Designing a minibinder against rubrerythrin

The target is a rubrerythrin from Deferribacterales, possibly a single domain of the protein, and the binder is a 68-residue minibinder.

Target sequence: MEATVVEALKEAAQKEQLTYDFYEKLLSLVSELSAKKIIQELMDTKQRFKKDIEDSIMCGCLDKLGLDSTCKLRDLGIGKTGHSEVVKPDLNVQELLLIAIRHEDTSMKFYEKMAEKFAGSEAGEAFTRLAYDVACHKKDIQYIYDDIVNIEN

Starting binder sequence: MNYAERLSPEDRRFVRRVLKRMRAAGHSQQDLVDAAKILYLIFAIEEELSEDEARAFLLQFLGEPDDQ

In silico complex, binder last:
Amino acid sequence: MEATVVEALKEAAQKEQLTYDFYEKLLSLVSELSAKKIIQELMDTKQRFKKDIEDSIMCGCLDKLGLDSTCKLRDLGIGKTGHSEVVKPDLNVQELLLIAIRHEDTSMKFYEKMAEKFAGSEAGEAFTRLAYDVACHKKDIQYIYDDIVNIEN
Amino acid sequence: MNYAERLSPEDRRFVRRVLKRMRAAGHSQQDLVDAAKILYLIFAIEEELSEDEARAFLLQFLGEPDDQ
Repeated sequence: MEATVVEALKEAAQKEQLTYDFYEKLLSLVSELSAKKIIQELMDTKQRFKKDIEDSIMCGCLDKLGLDSTCKLRDLGIGKTGHSEVVKPDLNVQELLLIAIRHEDTSMKFYEKMAEKFAGSEAGEAFTRLAYDVACHKKDIQYIYDDIVNIEN
Repeated sequence: MNYAERLSPEDRRFVRRVLKRMRAAGHSQQDLVDAAKILYLIFAIEEELSEDEARAFLLQFLGEPDDQ
């Protein structure tokens, strides 16, 4: 694996860790149970991304990177319950999801830039899969957000 | 440089609310700086702040007098 690819993967892992840490900080701003579950699932997803990237660096292989779908957030039923009827002065579920949507968009754009940088290589394909995986994750968050907005009318 | 002016008034209120709540929850100064970097990135569209720039951005929200 080329040194420039390793450096890009290390930067990606660091960004995933920073995102994990940010979501962990947001837990302190949320009191509602369904919002806490959403943040925890976001954190678990970012931890998995980081681990997959670190494993790819360790093995010197790219073939499995970005194959683990993040489109499972809705399958866990977190947003479907609608248990967030209590509005407090804390960060509410809508504000949390908007933050998450916007932040995942920046992550997706980072992976898209890396896919362009390494276009035509196995690394470019791996970064493309990661960008798609983040886009799926963002899409799931967007679906949950839209459901909550429709309930509130 | 006044990084906060790059954000809309609505986005500034949101950033201020998050950062003030994090401070009230007992987060360290470094936690607040790290959060400021991400909040700026989200709202100022893909510009990453250095450590010193993030401290300046954070100060624009938390350098004000405390709430009553």

The site is mostly helical, taking in target residues from E11 to L29 and from E95 to T106, along with the loop at P89, D90 and L91. Every structure and every effect on binding described here comes from computation, not experiment. Each design is made from, and compared with, the best one so far, called the baseline. Mutations are always in the binder. The first baseline is the starting sequence, which has no reliable modelled position on the target.

The first design changes D to E at position 31, A to S at 35 and L to V at 39, and binding would probably be compromised. All three lie in the binder's second helix. Neither version docks convincingly, so there are no contacts to explain the loss, and the mutations are dropped.

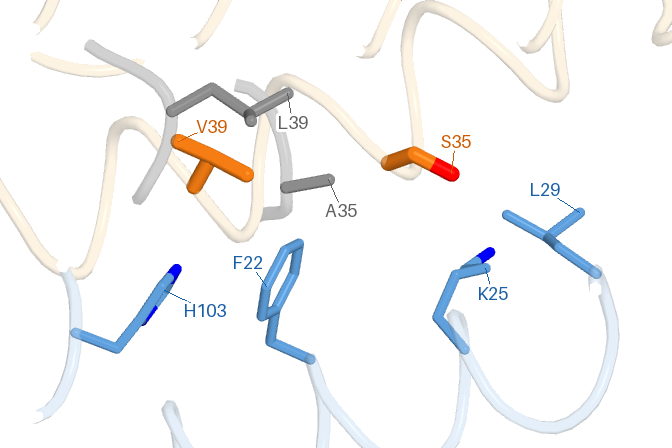
The mutations A to S at 35 and L to V at 39 are shown with target F22, K25, L29 and H103, with old side chains gray, new ones orange and target residues blue. Throughout, dashed lines are the polar contacts of just the one model drawn; a bond that most other predictions lack is treated as absent in the text.

With R changed to L at position 17, in the first helix, the design is predicted to perform on a par with the baseline. Trading a charge for a hydrophobic group leaves the binding mode just as uncertain, and R17 stays.

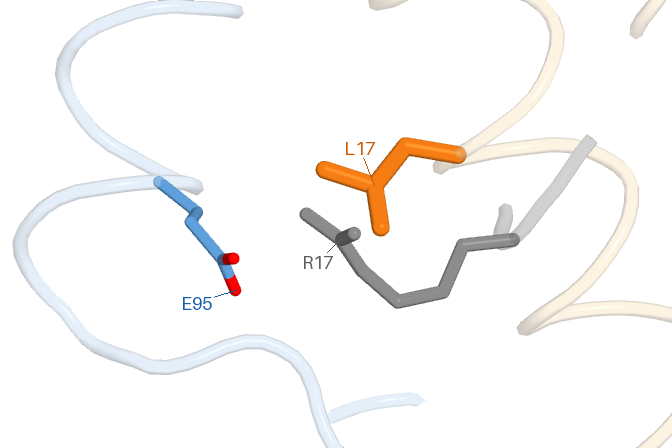
R to L at position 17 is shown with target E95.

Changing I to D at position 42, in the second helix, tightens predicted binding. A well-defined complex now appears, in which D42 rests against target R102 and H103 and forms hydrogen bonds with H103 and T106. This polar patch plausibly suits a short hydrogen-bond acceptor better than isoleucine, which offers it only hydrocarbon. This design becomes the baseline.

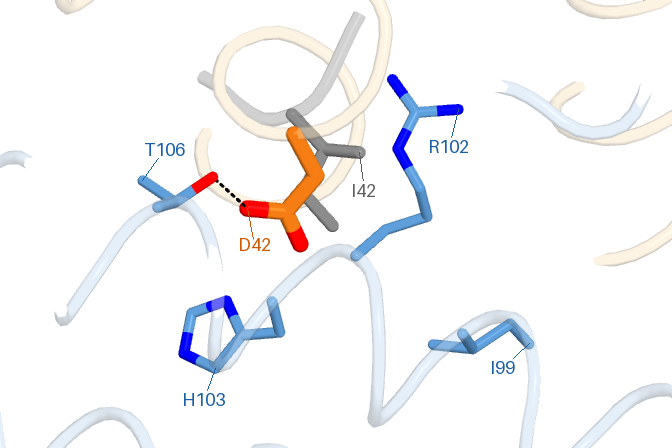
I to D at position 42 is shown with target I99, R102, H103 and T106.

For E to D at position 48, in a binder loop, the computed result is parity with the baseline. The shorter acid loses the salt bridge to target K15. Elsewhere, binder D11 pairs with target R102 and binder F14 meets target L98, which may offset the loss. E48 is retained.

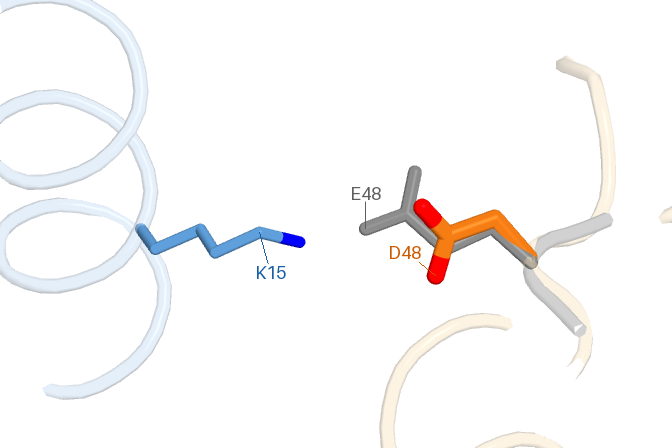
E to D at position 48 is shown with target K15.

With F to D at position 43 and E to Y at 46 in place, predicted binding is weaker. In the baseline, F43 in the second helix lies against target R102, while E46 in the following loop has no lasting contact. The variant no longer docks reliably. Losing the aromatic ring is a plausible cause, but the two mutations cannot be separated, and neither is kept.

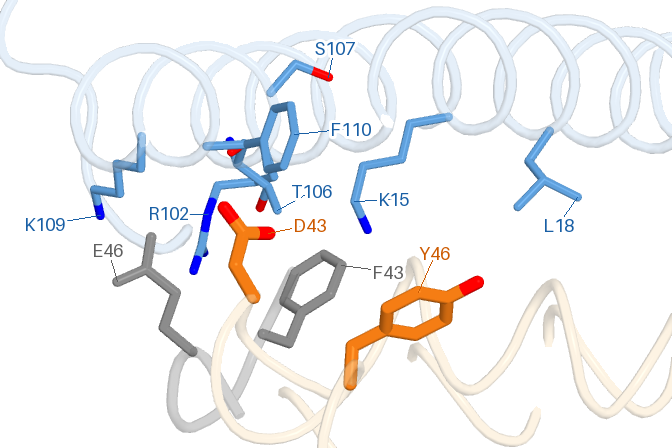
F to D at 43 and E to Y at 46 are shown with target K15, L18, R102, T106, S107, K109 and F110, with the variant laid onto the earlier design's pose.

Together, F to L at position 14 and I to E at 38 enhance predicted affinity. Both keep their partners: position 14, in the first helix, contacts target E95 and I99, and position 38, in the second, contacts target F22 and H103. Binder D11 also gains a salt bridge to target R102, and binder R17 settles against target E95. Leucine may let the first helix seat better, or glutamate may suit the polar H103, but neither can be credited alone. Both are carried forward.

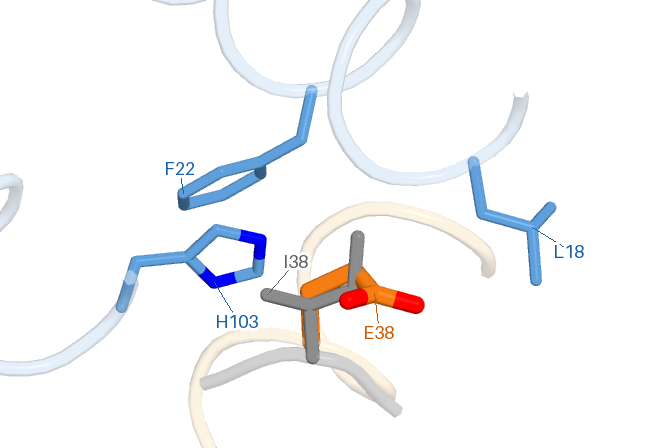
I to E at position 38 is shown with target L18, F22 and H103.

If H is changed to L at position 27, in the loop between the first two helices, binding probably improves. Histidine touches target K25 and hydrogen-bonds to target S28, whereas leucine keeps only the K25 contact. A lysine has a long hydrocarbon stem, and covering it may be worth more than a hydrogen bond that water can easily replace. L27 joins the baseline.

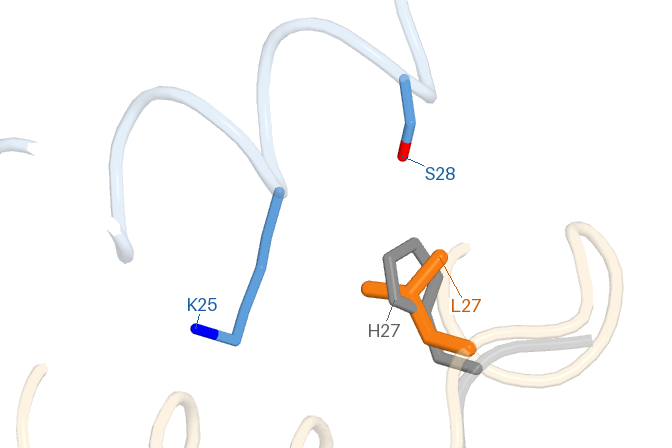
H to L at position 27 is shown with target K25 and S28.

The form with K to R at position 20 performs about as well as the baseline in the model. This first-helix position has no persistent target contact with either residue, and its charge is unchanged. K20 stays.

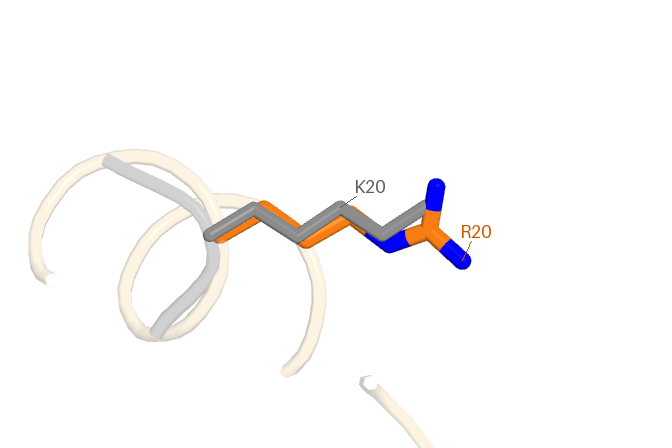
K to R at position 20 is shown, with no target residue near enough to draw.

Introducing S to D at position 8 preserves predicted binding. Neither residue engages the target from this loop, so the added charge has no evident partner. The baseline is unchanged.

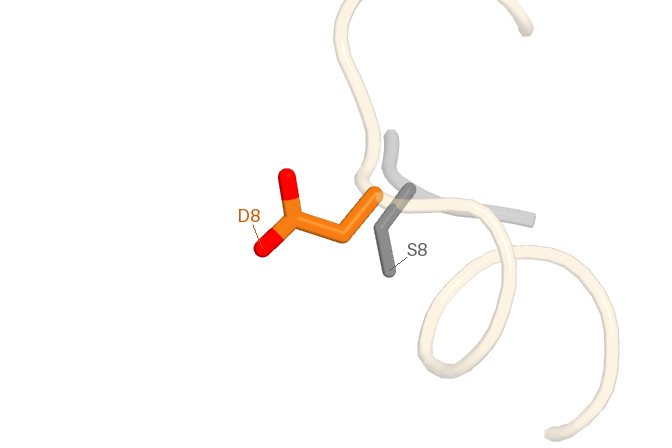
S to D at position 8 is shown, with no target residue near enough to draw.

For V to L at position 18, in the first helix, the predicted result is a loss. Valine sits against target I99. Leucine keeps that contact and reaches target L26 too, but binder M22 comes away from target K25. The larger side chain may crowd a space that valine already fits, so an extra hydrophobic contact need not help. V18 remains.

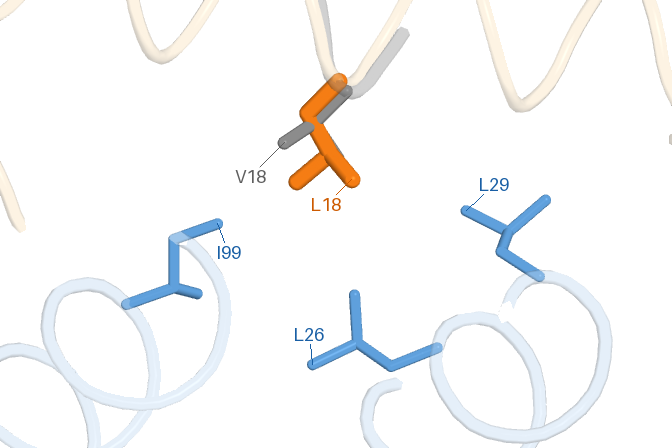
V to L at position 18 is shown with target L26, L29 and I99.

With D to Q at position 42, modelled binding is much weaker. Glutamine still hydrogen-bonds to target T106, but loses the hydrogen bond to H103 and the contact with R102. Binder E38 takes up a hydrogen bond to H103, while binder L41 leaves T106. The longer side chain seems to fit this patch poorly, and D42 stays.

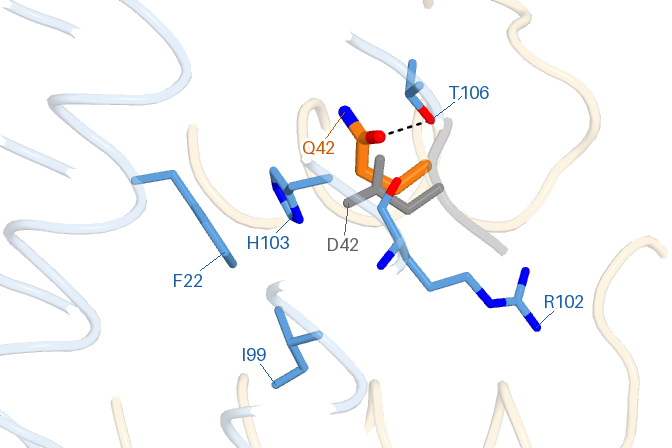
D to Q at position 42 is shown with target F22, I99, R102, H103 and T106.

The combination of E to A at position 5, E to D at 51 and F to I at 61 raises predicted affinity. Position 5 is in a loop and the others are in the third helix. None makes steady contact with the target before or after, so the contacts do not explain the gain. All three enter the baseline.

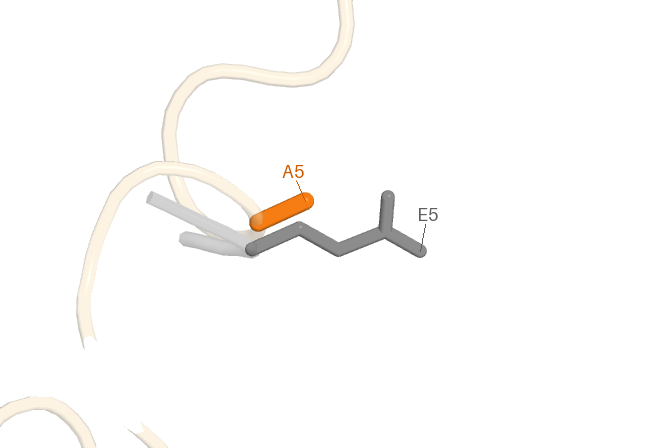
E to A at position 5 is shown, with no target residue near enough to draw.

If L is changed to M at position 27, binding is probably unaffected. Methionine lies against target K25 as leucine does, consistent with either nonpolar side chain being able to cover the lysine stem. L27 is kept.

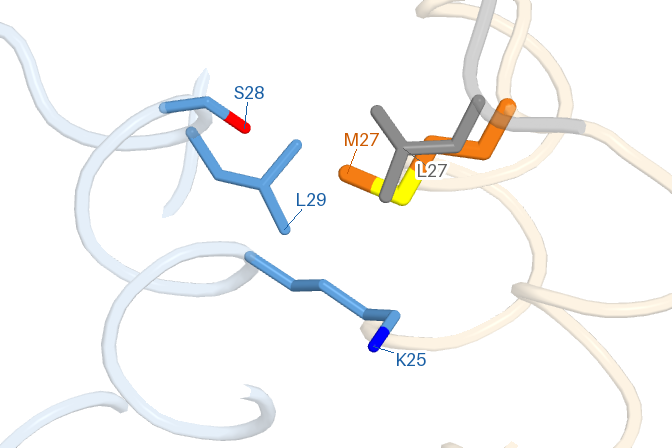
L to M at position 27 is shown with target K25, S28 and L29.

A design with V to T at position 18, R to K at 21 and D to S at 42 is predicted to match the baseline. Threonine, close to valine in shape, keeps the contact with target I99. In the same helix, K21 touches target L29 as arginine does and adds a hydrogen bond to target N92. S42 loses the bond to target T106 but holds the R102 contact and the bond to H103, which also gains a hydrogen bond from binder E38. In this combination, at least, a small polar residue can stand in for the acid. None of the three is adopted.

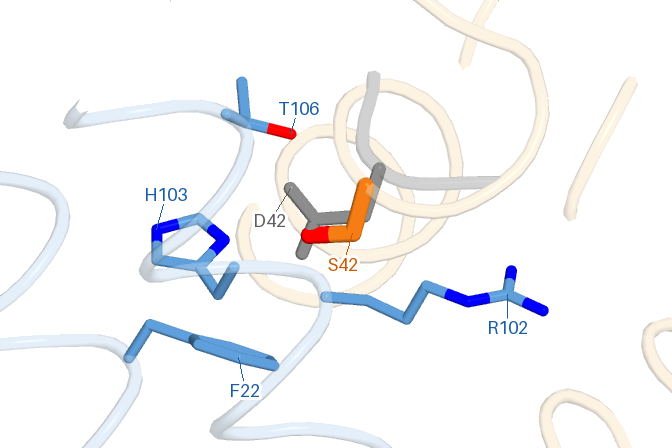
D to S at position 42 is shown with target F22, R102, H103 and T106.

Introducing E to D at position 38, F to I at 43 and E to D at 48 greatly loosens predicted binding. In the baseline, E38 contacts target F22 and H103, F43 contacts I99 and R102, and E48 pairs with K15. With all three side chains shortened, no reliable complex emerges. The change at 48 is neutral alone in an earlier baseline, which casts suspicion on 38 and 43 without singling out either. The design is set aside.

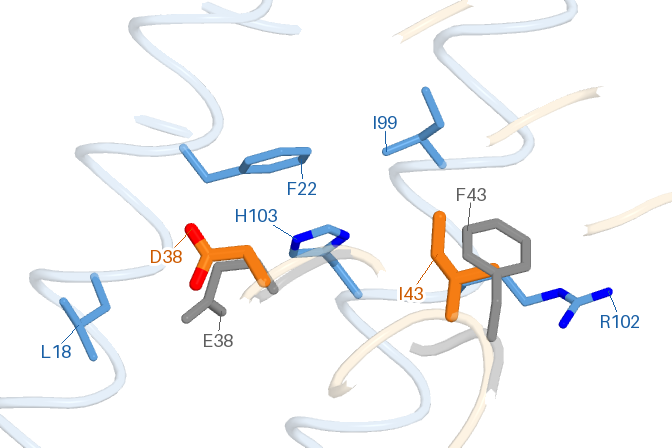
E to D at 38 and F to I at 43 are shown with target L18, F22, I99, R102 and H103.

For R to L at position 21 with I to G at 45, the computed result is a gain. Arginine contacts only target L29, whereas leucine also nestles against D90 and L91 in the target loop, and binder R17 gains a hydrogen bond to the D90 backbone. Position 45, in a binder loop, stays clear of the target. Leucine between two target leucines is an appealing explanation, though glycine could contribute by freeing the backbone. Both mutations are carried forward.

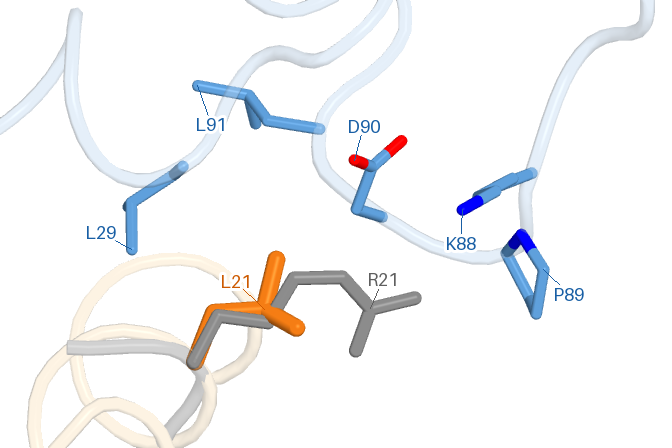
R to L at position 21 is shown with target L29, K88, P89, D90 and L91.

With M to I at position 22 and D to Y at 34, predicted binding is far weaker. M22, in the first helix, lies across target K25 and L29, but isoleucine only grazes L29. In the second helix, D34 hardly reaches K25, while tyrosine contacts target L18, F22 and K25 and hydrogen-bonds to the L18 backbone. Binder D31 gains a salt bridge to K25 and binder E48 moves away from the like-charged target E11, but binder A35 loses F22. The new contacts may come at the cost of close fit, though blame cannot be assigned to one mutation. Both are dropped.

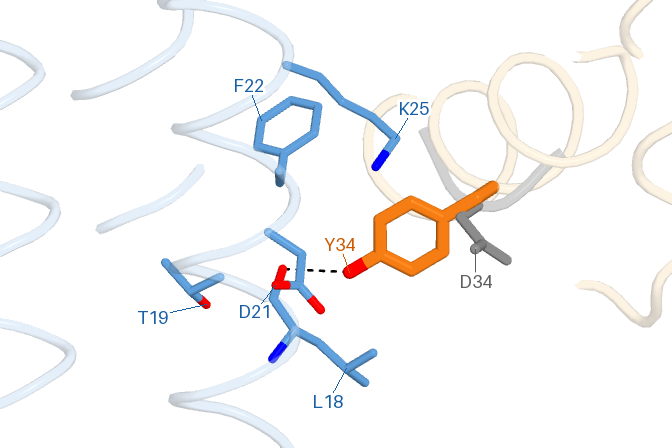
D to Y at position 34 is shown with target L18, T19, D21, F22 and K25.

Substituting D to H at position 42 sharply reduces predicted affinity. Histidine touches target R102, H103 and T106 but hydrogen-bonds only to T106. Binder M22 gains target F22 and binder E48 again leaves target E11, while binder E38 loses H103 and binder L41 loses T106. As with glutamine, a larger residue gives up the hydrogen bond to H103 and appears to displace its neighbours. D42 stays.

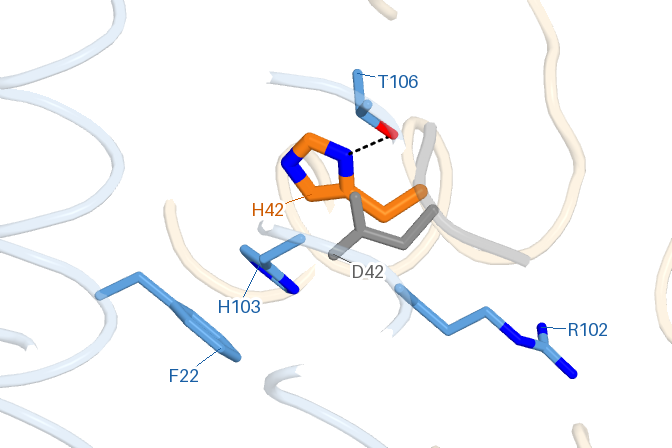
D to H at position 42 is shown with target F22, R102, H103 and T106.

If F is changed to M at position 43, binding probably stays about the same. Methionine keeps the contact with target R102 and gives up I99, which suggests that a long nonpolar side chain can serve without a ring. F43 is retained.

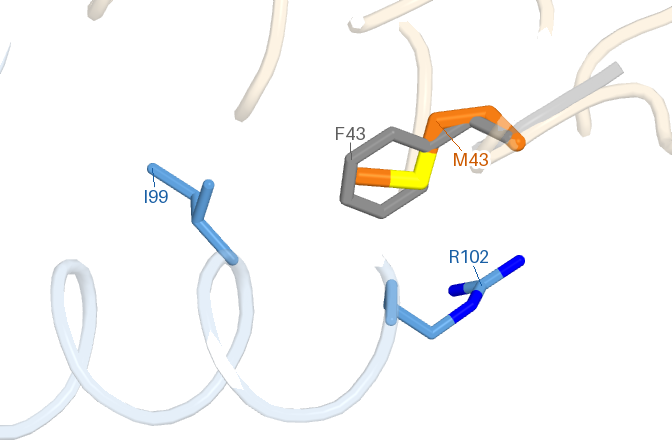
F to M at position 43 is shown with target I99 and R102.

The best design is the baseline that last gained L21 and G45, and it also carries A5, L14, L27, E38, D42, D51 and I61. It is predicted to bind far better than the start, with a confidently modelled interface.

Final binder sequence: MNYAARLSPEDRRLVRRVLKLMRAAGLSQQDLVDAAKELYLDFAGEEELSDDEARAFLLQILGEPDDQ

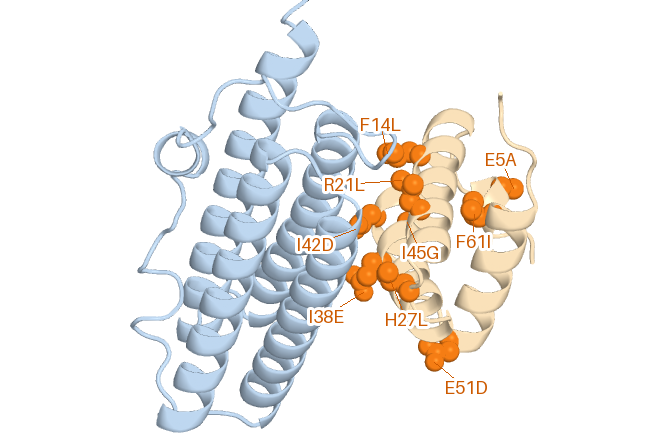
The whole final complex is shown with the target pale blue, the binder pale orange and side chains that differ from the start as orange spheres.

The predictions favor a binder that meets target R102, H103 and T106 with a short polar residue at position 42, able to hydrogen-bond to H103. Aspartate is best supported, serine is tolerated in combination, and isoleucine, glutamine and histidine are disfavored. Around it, binder E38 meets target F22 and H103, binder L41 covers T106, and phenylalanine or methionine at 43 lies against R102.

The rest of the favored interface is largely nonpolar. Binder L14 and a valine-sized residue at 18 cover target I99, L21 meets L29 and the D90 and L91 loop, and M22 and a leucine or methionine at 27 cover K25. Binder A35 and L39 rest on target F22. Salt bridges join binder D11, R17 and E48 to target R102, E95 and K15, respectively, though the last appears dispensable. The predictions argue against enlarging positions 18 or 42 and, less certainly because those mutations come in groups, against shortening 38 and 43 or combining isoleucine at 22 with tyrosine at 34. On this target, they favor a close fit over simply adding contacts.